The target was the Tautomerase cis-CaaD-like domain-containing protein from Pleosporales.

Target sequence: MVFNVLEPALTRYISLREDLEGFLRDKYGQDHPNFDFEVEHDCDRWTFEAPEKVNDKDILRLIDELQAKGQPGQVAGY

Starting antibody Fv: VH: QVQLVESGPGRVKPSQTLSLTCTVSGDSISDELAIWNWIRQPAGKELEWIGRIFSDGLSRYNPSLKSRVTISVDRSKNEFSLTLNSVTAADTAVYFCGRKYGILDIDYWGQGTLVTVSS VL: AIQMTQSPSTLSASVGDRVTITCRASQDVNGFVAWYQQKPGKAPKLLIYDASSLQSGVPTRFSGSGSGTEFTLTISSLQPDDFASYYCQQDNRLPTFGRGTKVEIK

Predicted starting complex, target first:
Amino acid sequence: MVFNVLEPALTRYISLREDLEGFLRDKYGQDHPNFDFEVEHDCDRWTFEAPEKVNDKDILRLIDELQAKGQPGQVAGY
Amino acid sequence: QVQLVESGPGRVKPSQTLSLTCTVSGDSISDELAIWNWIRQPAGKELEWIGRIFSDGLSRYNPSLKSRVTISVDRSKNEFSLTLNSVTAADTAVYFCGRKYGILDIDYWGQGTLVTVSS
Amino acid sequence: AIQMTQSPSTLSASVGDRVTITCRASQDVNGFVAWYQQKPGKAPKLLIYDASSLQSGVPTRFSGSGSGTEFTLTISSLQPDDFASYYCQQDNRLPTFGRGTKVEIK
């Protein structure tokens, strides 16, 4: 398992623990159904355990989804 | 060194489709940290964000335009494009393409291209 | 959508003046505010991101501040190159821009 730290610049775009936990569960939950990601918010950083280091591109995709949240009719292009 | 250049017709008739292409040089359209944007500005008015797309096709659109707009990527040509359907005079504007890199805001802009919607 | 209300719409100033432009968001945007400069017939240029971070190559006379719903762009001593239009933008949600502030020669 790999310890992940999101720098403050990325962390500030993810205000809710539940959003980050949901993202990790969606990404890794099928192959790791009982894994505890140990999501914590410490010193302006999200930290968590995951099967790998999460790429910045995947965090940017989460941020893009969060920025669209609550907008009527928004569906991610595939 | 990154350069974006808009191209397309300068005039489009009402009810027709506006199509523009942004050619990217100095960076790859497939750069996974880049988000490719379209923005427009009617004469003397504010900037309006149209939408954005990642290199893998994930896209987001301005809610006020979403029913009429499509953005797409052509990785082989290092380009991305804008299609806006059913245009009216209100769509007359200068159209810009832009790169958002990581969490930065738009750091490179094209020079813009004027599109006039008229008979 | 989050509305960004800029004031003033037009500002007349002389070289050397301290200029302050205000942007108000219709809801809290968590400091995710950028400022752009635009000259006639040109593309916008990024000045400030994250409310107060100065973009590389931008003169230090430009500064940004604010949090929550209130943001300001300050030019400490206006220069001839600074007569332009200025726009704020939020991206806490899908991006929206202010209507702009035109800084004109007095």

All structures and binding outcomes here were computed, and none was measured in an experiment.

## Round 1

H:L33Q+L:N92Q was predicted to be harmless but no improvement. (H: and L: mark the binder's heavy and light chains, each numbered sequentially; unprefixed residues are the target's.) The start, which could not be placed reliably on the target, remained the running best. H:Q33 only grazed D56 and L60, and L:Q92 grazed Q67.

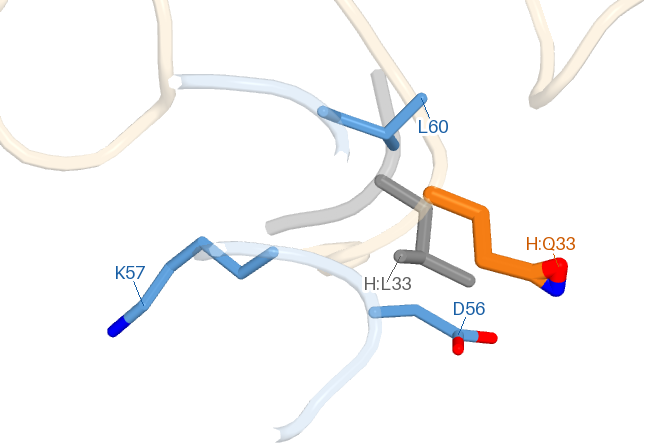
H:L33Q near D56, K57 and L60, with the old side chain gray, the new one orange and target residues blue. Here and below, any dashes link polar atoms that lie close in one sampled model; only those that persist from model to model count as bonds in the text.

## Round 2

The calculation disfavored H:R52S+H:F54P+H:G57F, all in CDR-H2. The binding mode stayed uncertain, so contacts offered no explanation.

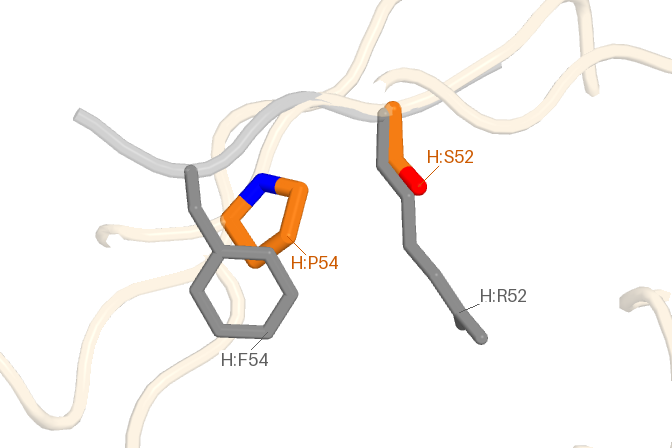
H:F54P and H:R52S, with the old binder overlaid on the new pose and no target residue close enough to draw.

## Round 3

H:L33F was predicted to be harmful. An aromatic ring in place of this CDR-H1 leucine did not settle the pose.

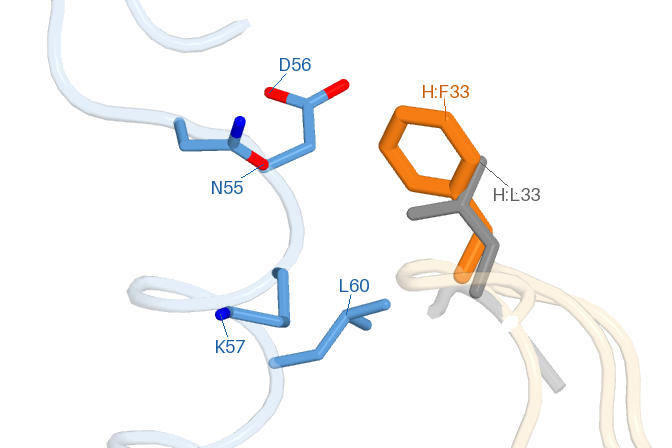
H:L33F with N55, D56, K57 and L60.

## Round 4

With H:R60V+L:R93E, predicted affinity decreased. Two positive charges were removed from CDR-H2 and CDR-L3, but no dependable pose showed whether that mattered.

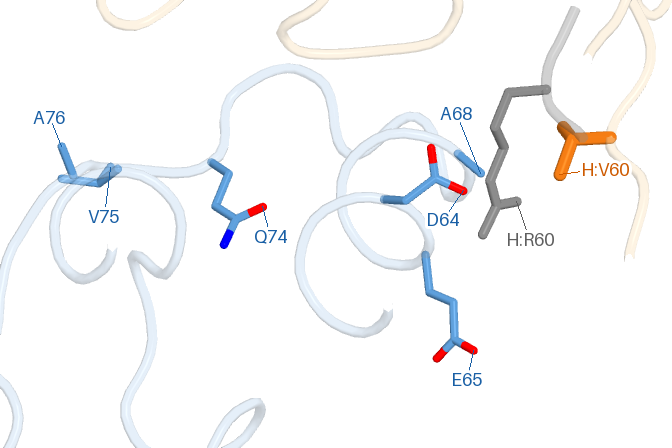
H:R60V with target residues including D64, E65 and A68.

## Round 5

H:F54Y was less likely to bind, by the model. It added just a hydroxyl in CDR-H2, and the placement remained too uncertain to interpret.

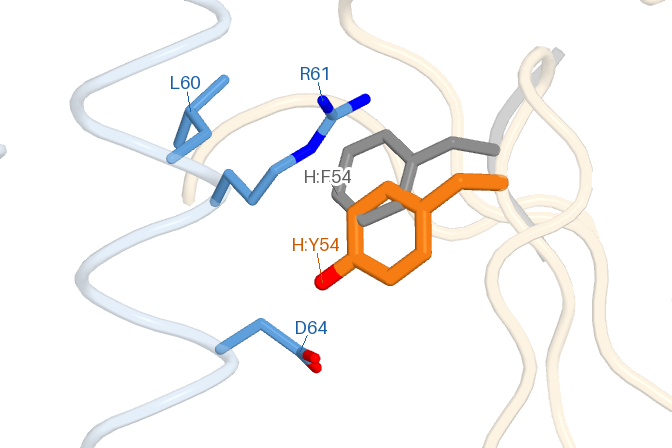
H:F54Y with L60, R61 and D64.

## Round 6

H:L58H+H:G102L was predicted to be highly advantageous and became the running best. A defined pose emerged. In CDR-H2, H:H58 lay against R61 and hydrogen-bonded to R61 and D64, while H:L102 in CDR-H3 packed against L60. A polar ring beside charged helix residues and a new hydrophobic contact both made chemical sense, but neither was tested alone.

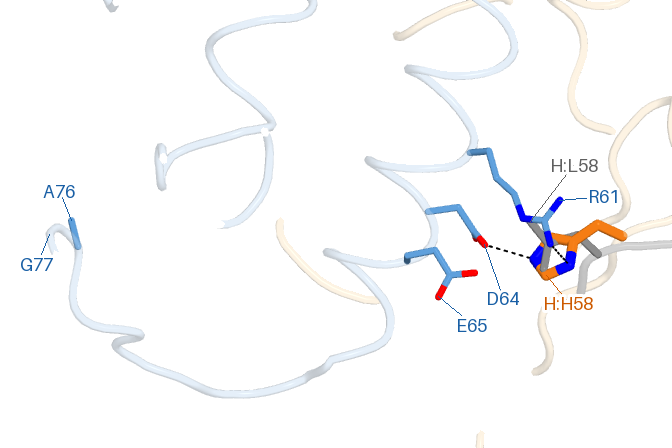
H:L58H with target residues including R61, D64 and E65.

## Round 7

Predicted affinity fell sharply with H:R52Y+L:N30G. H:R52 had formed a salt bridge with D64 and a hydrogen bond to Q67; tyrosine offered only neutral hydrogen bonding and packing with D64. In CDR-L1, glycine lost L:N30's hydrogen bonds with R12 and merely brushed V75. New bonds elsewhere, to Y13 and G70, apparently did not compensate.

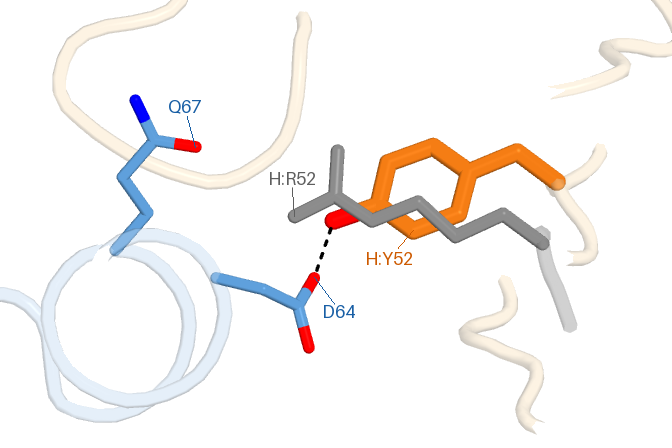
H:R52Y with D64 and Q67.

## Round 8

L:D50W+L:D91F+L:L94N was predicted to be severely damaging. The pose became unreliable. L:D50 had been only lightly engaged, but L:D91 and L:L94 had held Q67 through backbone hydrogen bonds, with the leucine also covering Q67 and A68. Crowding by two new rings, or loss of that packing, may have been responsible.

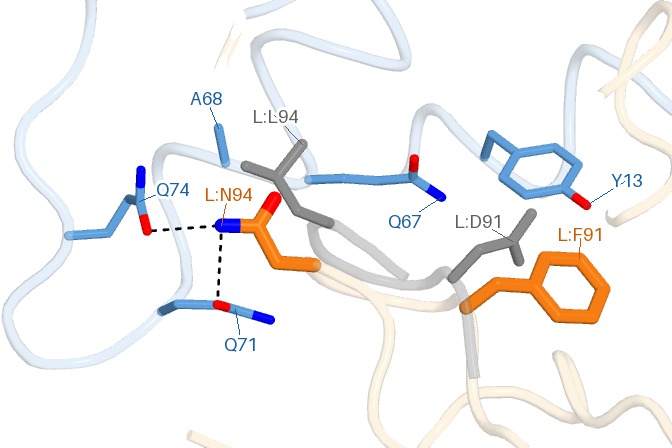
L:L94N and L:D91F with target residues including Y13, Q67 and A68.

## Round 9

H:F54I+H:H58F+L:D91S was disfavored by the calculation. Position H:54 traded packing on L60 and D64 for R61, and H:F58 touched R61 and D64 without histidine's hydrogen bonds. L:S91 kept the backbone bond to Q67. Despite new packing elsewhere, H:L102 left L60 and L:N30 lost a bond to R12, suggesting a wider shift.

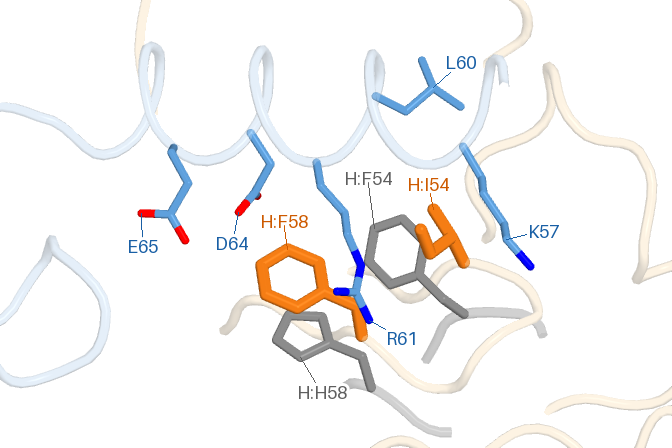
H:H58F and H:F54I with target residues including L60, R61 and D64.

## Round 10

H:I103T+L:N92Y+L:R93G was predicted to be helpful and was carried forward. In CDR-H3, the smaller threonine retained A9 and Y13 packing and added L10, although a backbone bond to Y13 disappeared. Where L:N92 had scarcely reached Q67, tyrosine packed against Q71 and P72 and hydrogen-bonded to S15 and the P72 backbone. L:G93 gave up most of arginine's contact with Q67. The gain could not be assigned to one substitution.

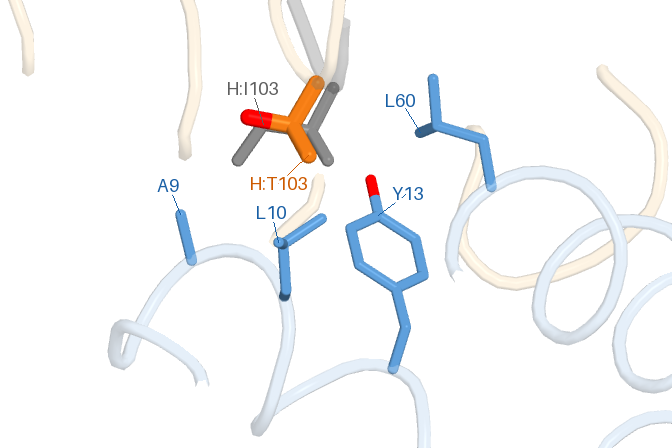
H:I103T with A9, L10, Y13 and L60.

## Round 11

H:E32N+H:H58D was much less likely to bind, by the model. H:N32 still touched K57 but lacked glutamate's salt bridge. H:D58 paired with R61 yet lost the bond to D64, whose like charge may have repelled it. Contacts from H:R52 to Q67, H:R60 to D64 and L:N30 to R12 also weakened.

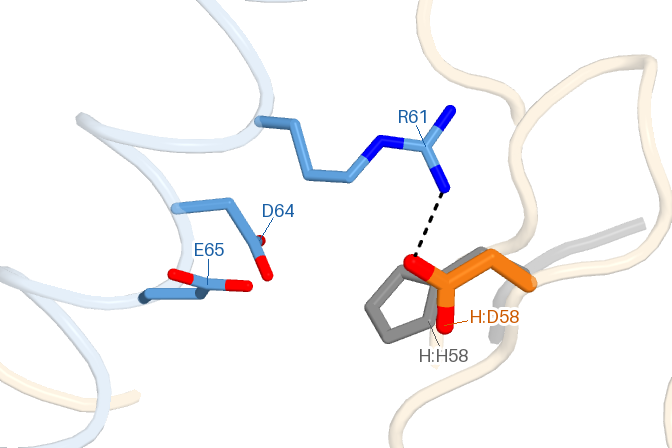
H:H58D with R61, D64 and E65.

## Round 12

Predicted affinity decreased with H:R52Y+L:G93Y. Tyrosine again reduced H:R52's salt bridge with D64 to a hydrogen bond and dropped Q67. L:Y93 reached G70, but L:L94 came off Q67 and H:F54 off L60. Both disfavored H:R52Y variants lacked the same charge pair, suggesting that it mattered, though each carried another substitution.

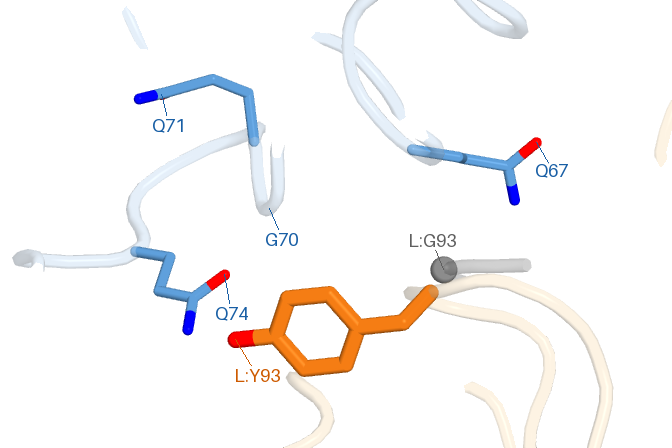
L:G93Y with Q67, G70, Q71 and Q74.

## Round 13

H:H58F alone was predicted to be tolerated, leaving the running best in place. Phenylalanine kept the R61 packing without the hydrogen bonds to R61 and D64. A ring thus seemed sufficient here, and round 9's decline more likely involved the accompanying substitutions.

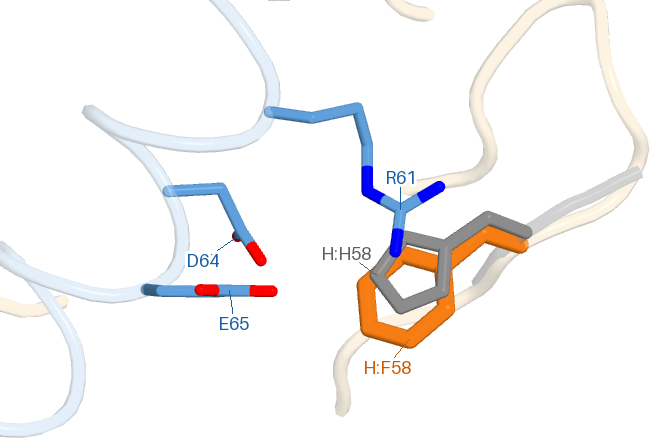
H:H58F with R61, D64 and E65.

## Round 14

L:D28S+L:Y92G left predicted affinity about unchanged and was not kept. L:D28 had lacked a steady contact, and serine only skimmed P72. Glycine surrendered L:Y92's contacts with S15 and Q71 and its bond to P72. Elsewhere, bonds to R12 and Y13 were lost while others to A9 and Y13 formed. The tyrosine looked dispensable, at least in this pairing.

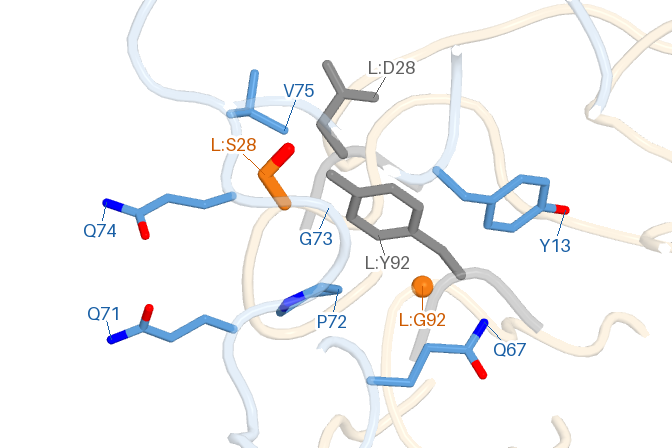
L:Y92G and L:D28S with target residues including Q67, Q71 and P72.

## Round 15

L:F32A was strongly favored by the calculation and became the running best. This CDR-L1 phenylalanine had packed against R12 and Y13; alanine kept only Y13. Meanwhile H:L33 gained K57, H:L102 gained L10, and H:T103 bonded to the A9 backbone, although H:F54 left L60 and H:H58 lost its bond to R61. Removing the ring probably let the loops seat better against the target.

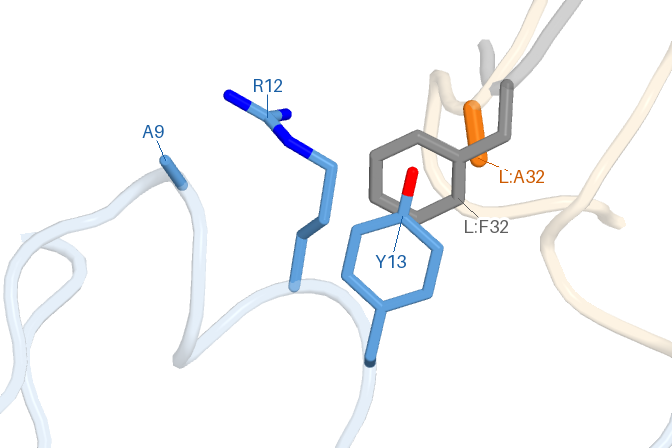
L:F32A with A9, R12 and Y13.

## Round 16

H:E32Q+H:R60P+L:Y92E was predicted to be very harmful. No reliable pose survived. The substitutions removed the charges pairing H:E32 with K57 and H:R60 with D64, along with the ring lying against Q71. Proline may also have distorted CDR-H2, but the effects could not be separated.

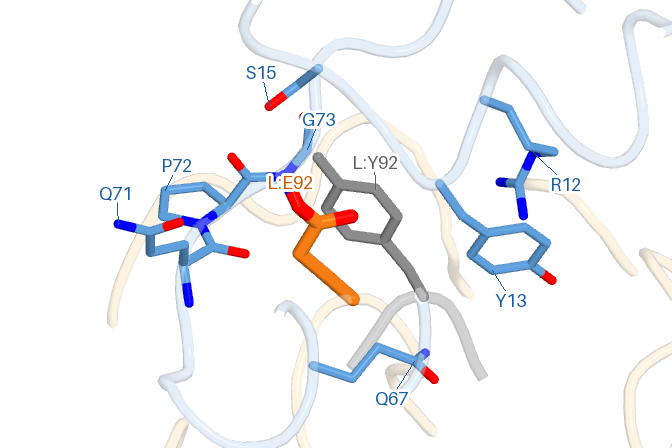
L:Y92E with target residues including S15, Q67 and Q71.

## Final design

The overall best came from round 15 and carried H:L58H+H:G102L+H:I103T+L:F32A+L:N92Y+L:R93G. Its interface was modelled with confidence, and it was far more likely to bind than the start, by the model.

Final sequence: VH: QVQLVESGPGRVKPSQTLSLTCTVSGDSISDELAIWNWIRQPAGKELEWIGRIFSDGHSRYNPSLKSRVTISVDRSKNEFSLTLNSVTAADTAVYFCGRKYLTLDIDYWGQGTLVTVSS VL: AIQMTQSPSTLSASVGDRVTITCRASQDVNGAVAWYQQKPGKAPKLLIYDASSLQSGVPTRFSGSGSGTEFTLTISSLQPDDFASYYCQQDYGLPTFGRGTKVEIK

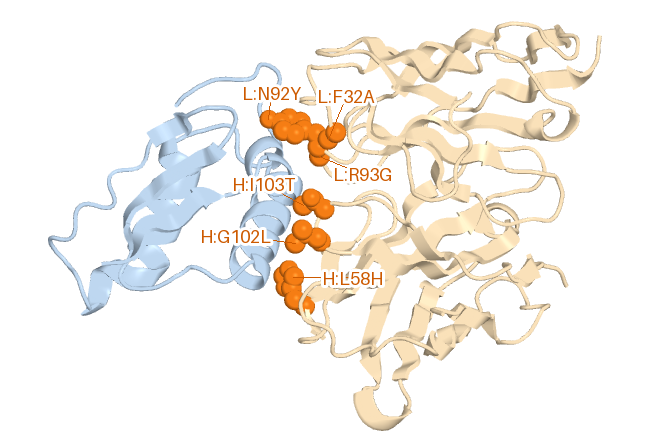
The final complex, with the target pale blue, the binder pale orange and side chains differing from the start as orange spheres.

## What the predictions favored

Along the target's K57 to A68 helix, the predictions favored complementary charges: acidic H:E32 for K57, acidic H:D56 for R61, and basic H:R52 and H:R60 for D64. Position H:58 accepted either histidine or phenylalanine against R61. Hydrophobic H:L102 covered L10 and L60, while L:L94 covered Q67 and A68.

Around A9, R12 and Y13, small or polar side chains were preferred. Alanine at L:32 was the clearest single improvement, surrounded by H:T103, L:N30, L:D91 and L:D50, the last pairing with R12. CDR-L3 held Q67 through backbone hydrogen bonds, with glycine at L:93 and a seemingly optional tyrosine at L:92.

The predictions argued against a bulky ring at L:32. On evidence from combined substitutions only, they also discouraged neutralizing H:E32, H:R52 or H:R60, placing an acid at H:58, and adding large aromatics at L:50, L:91 or L:93.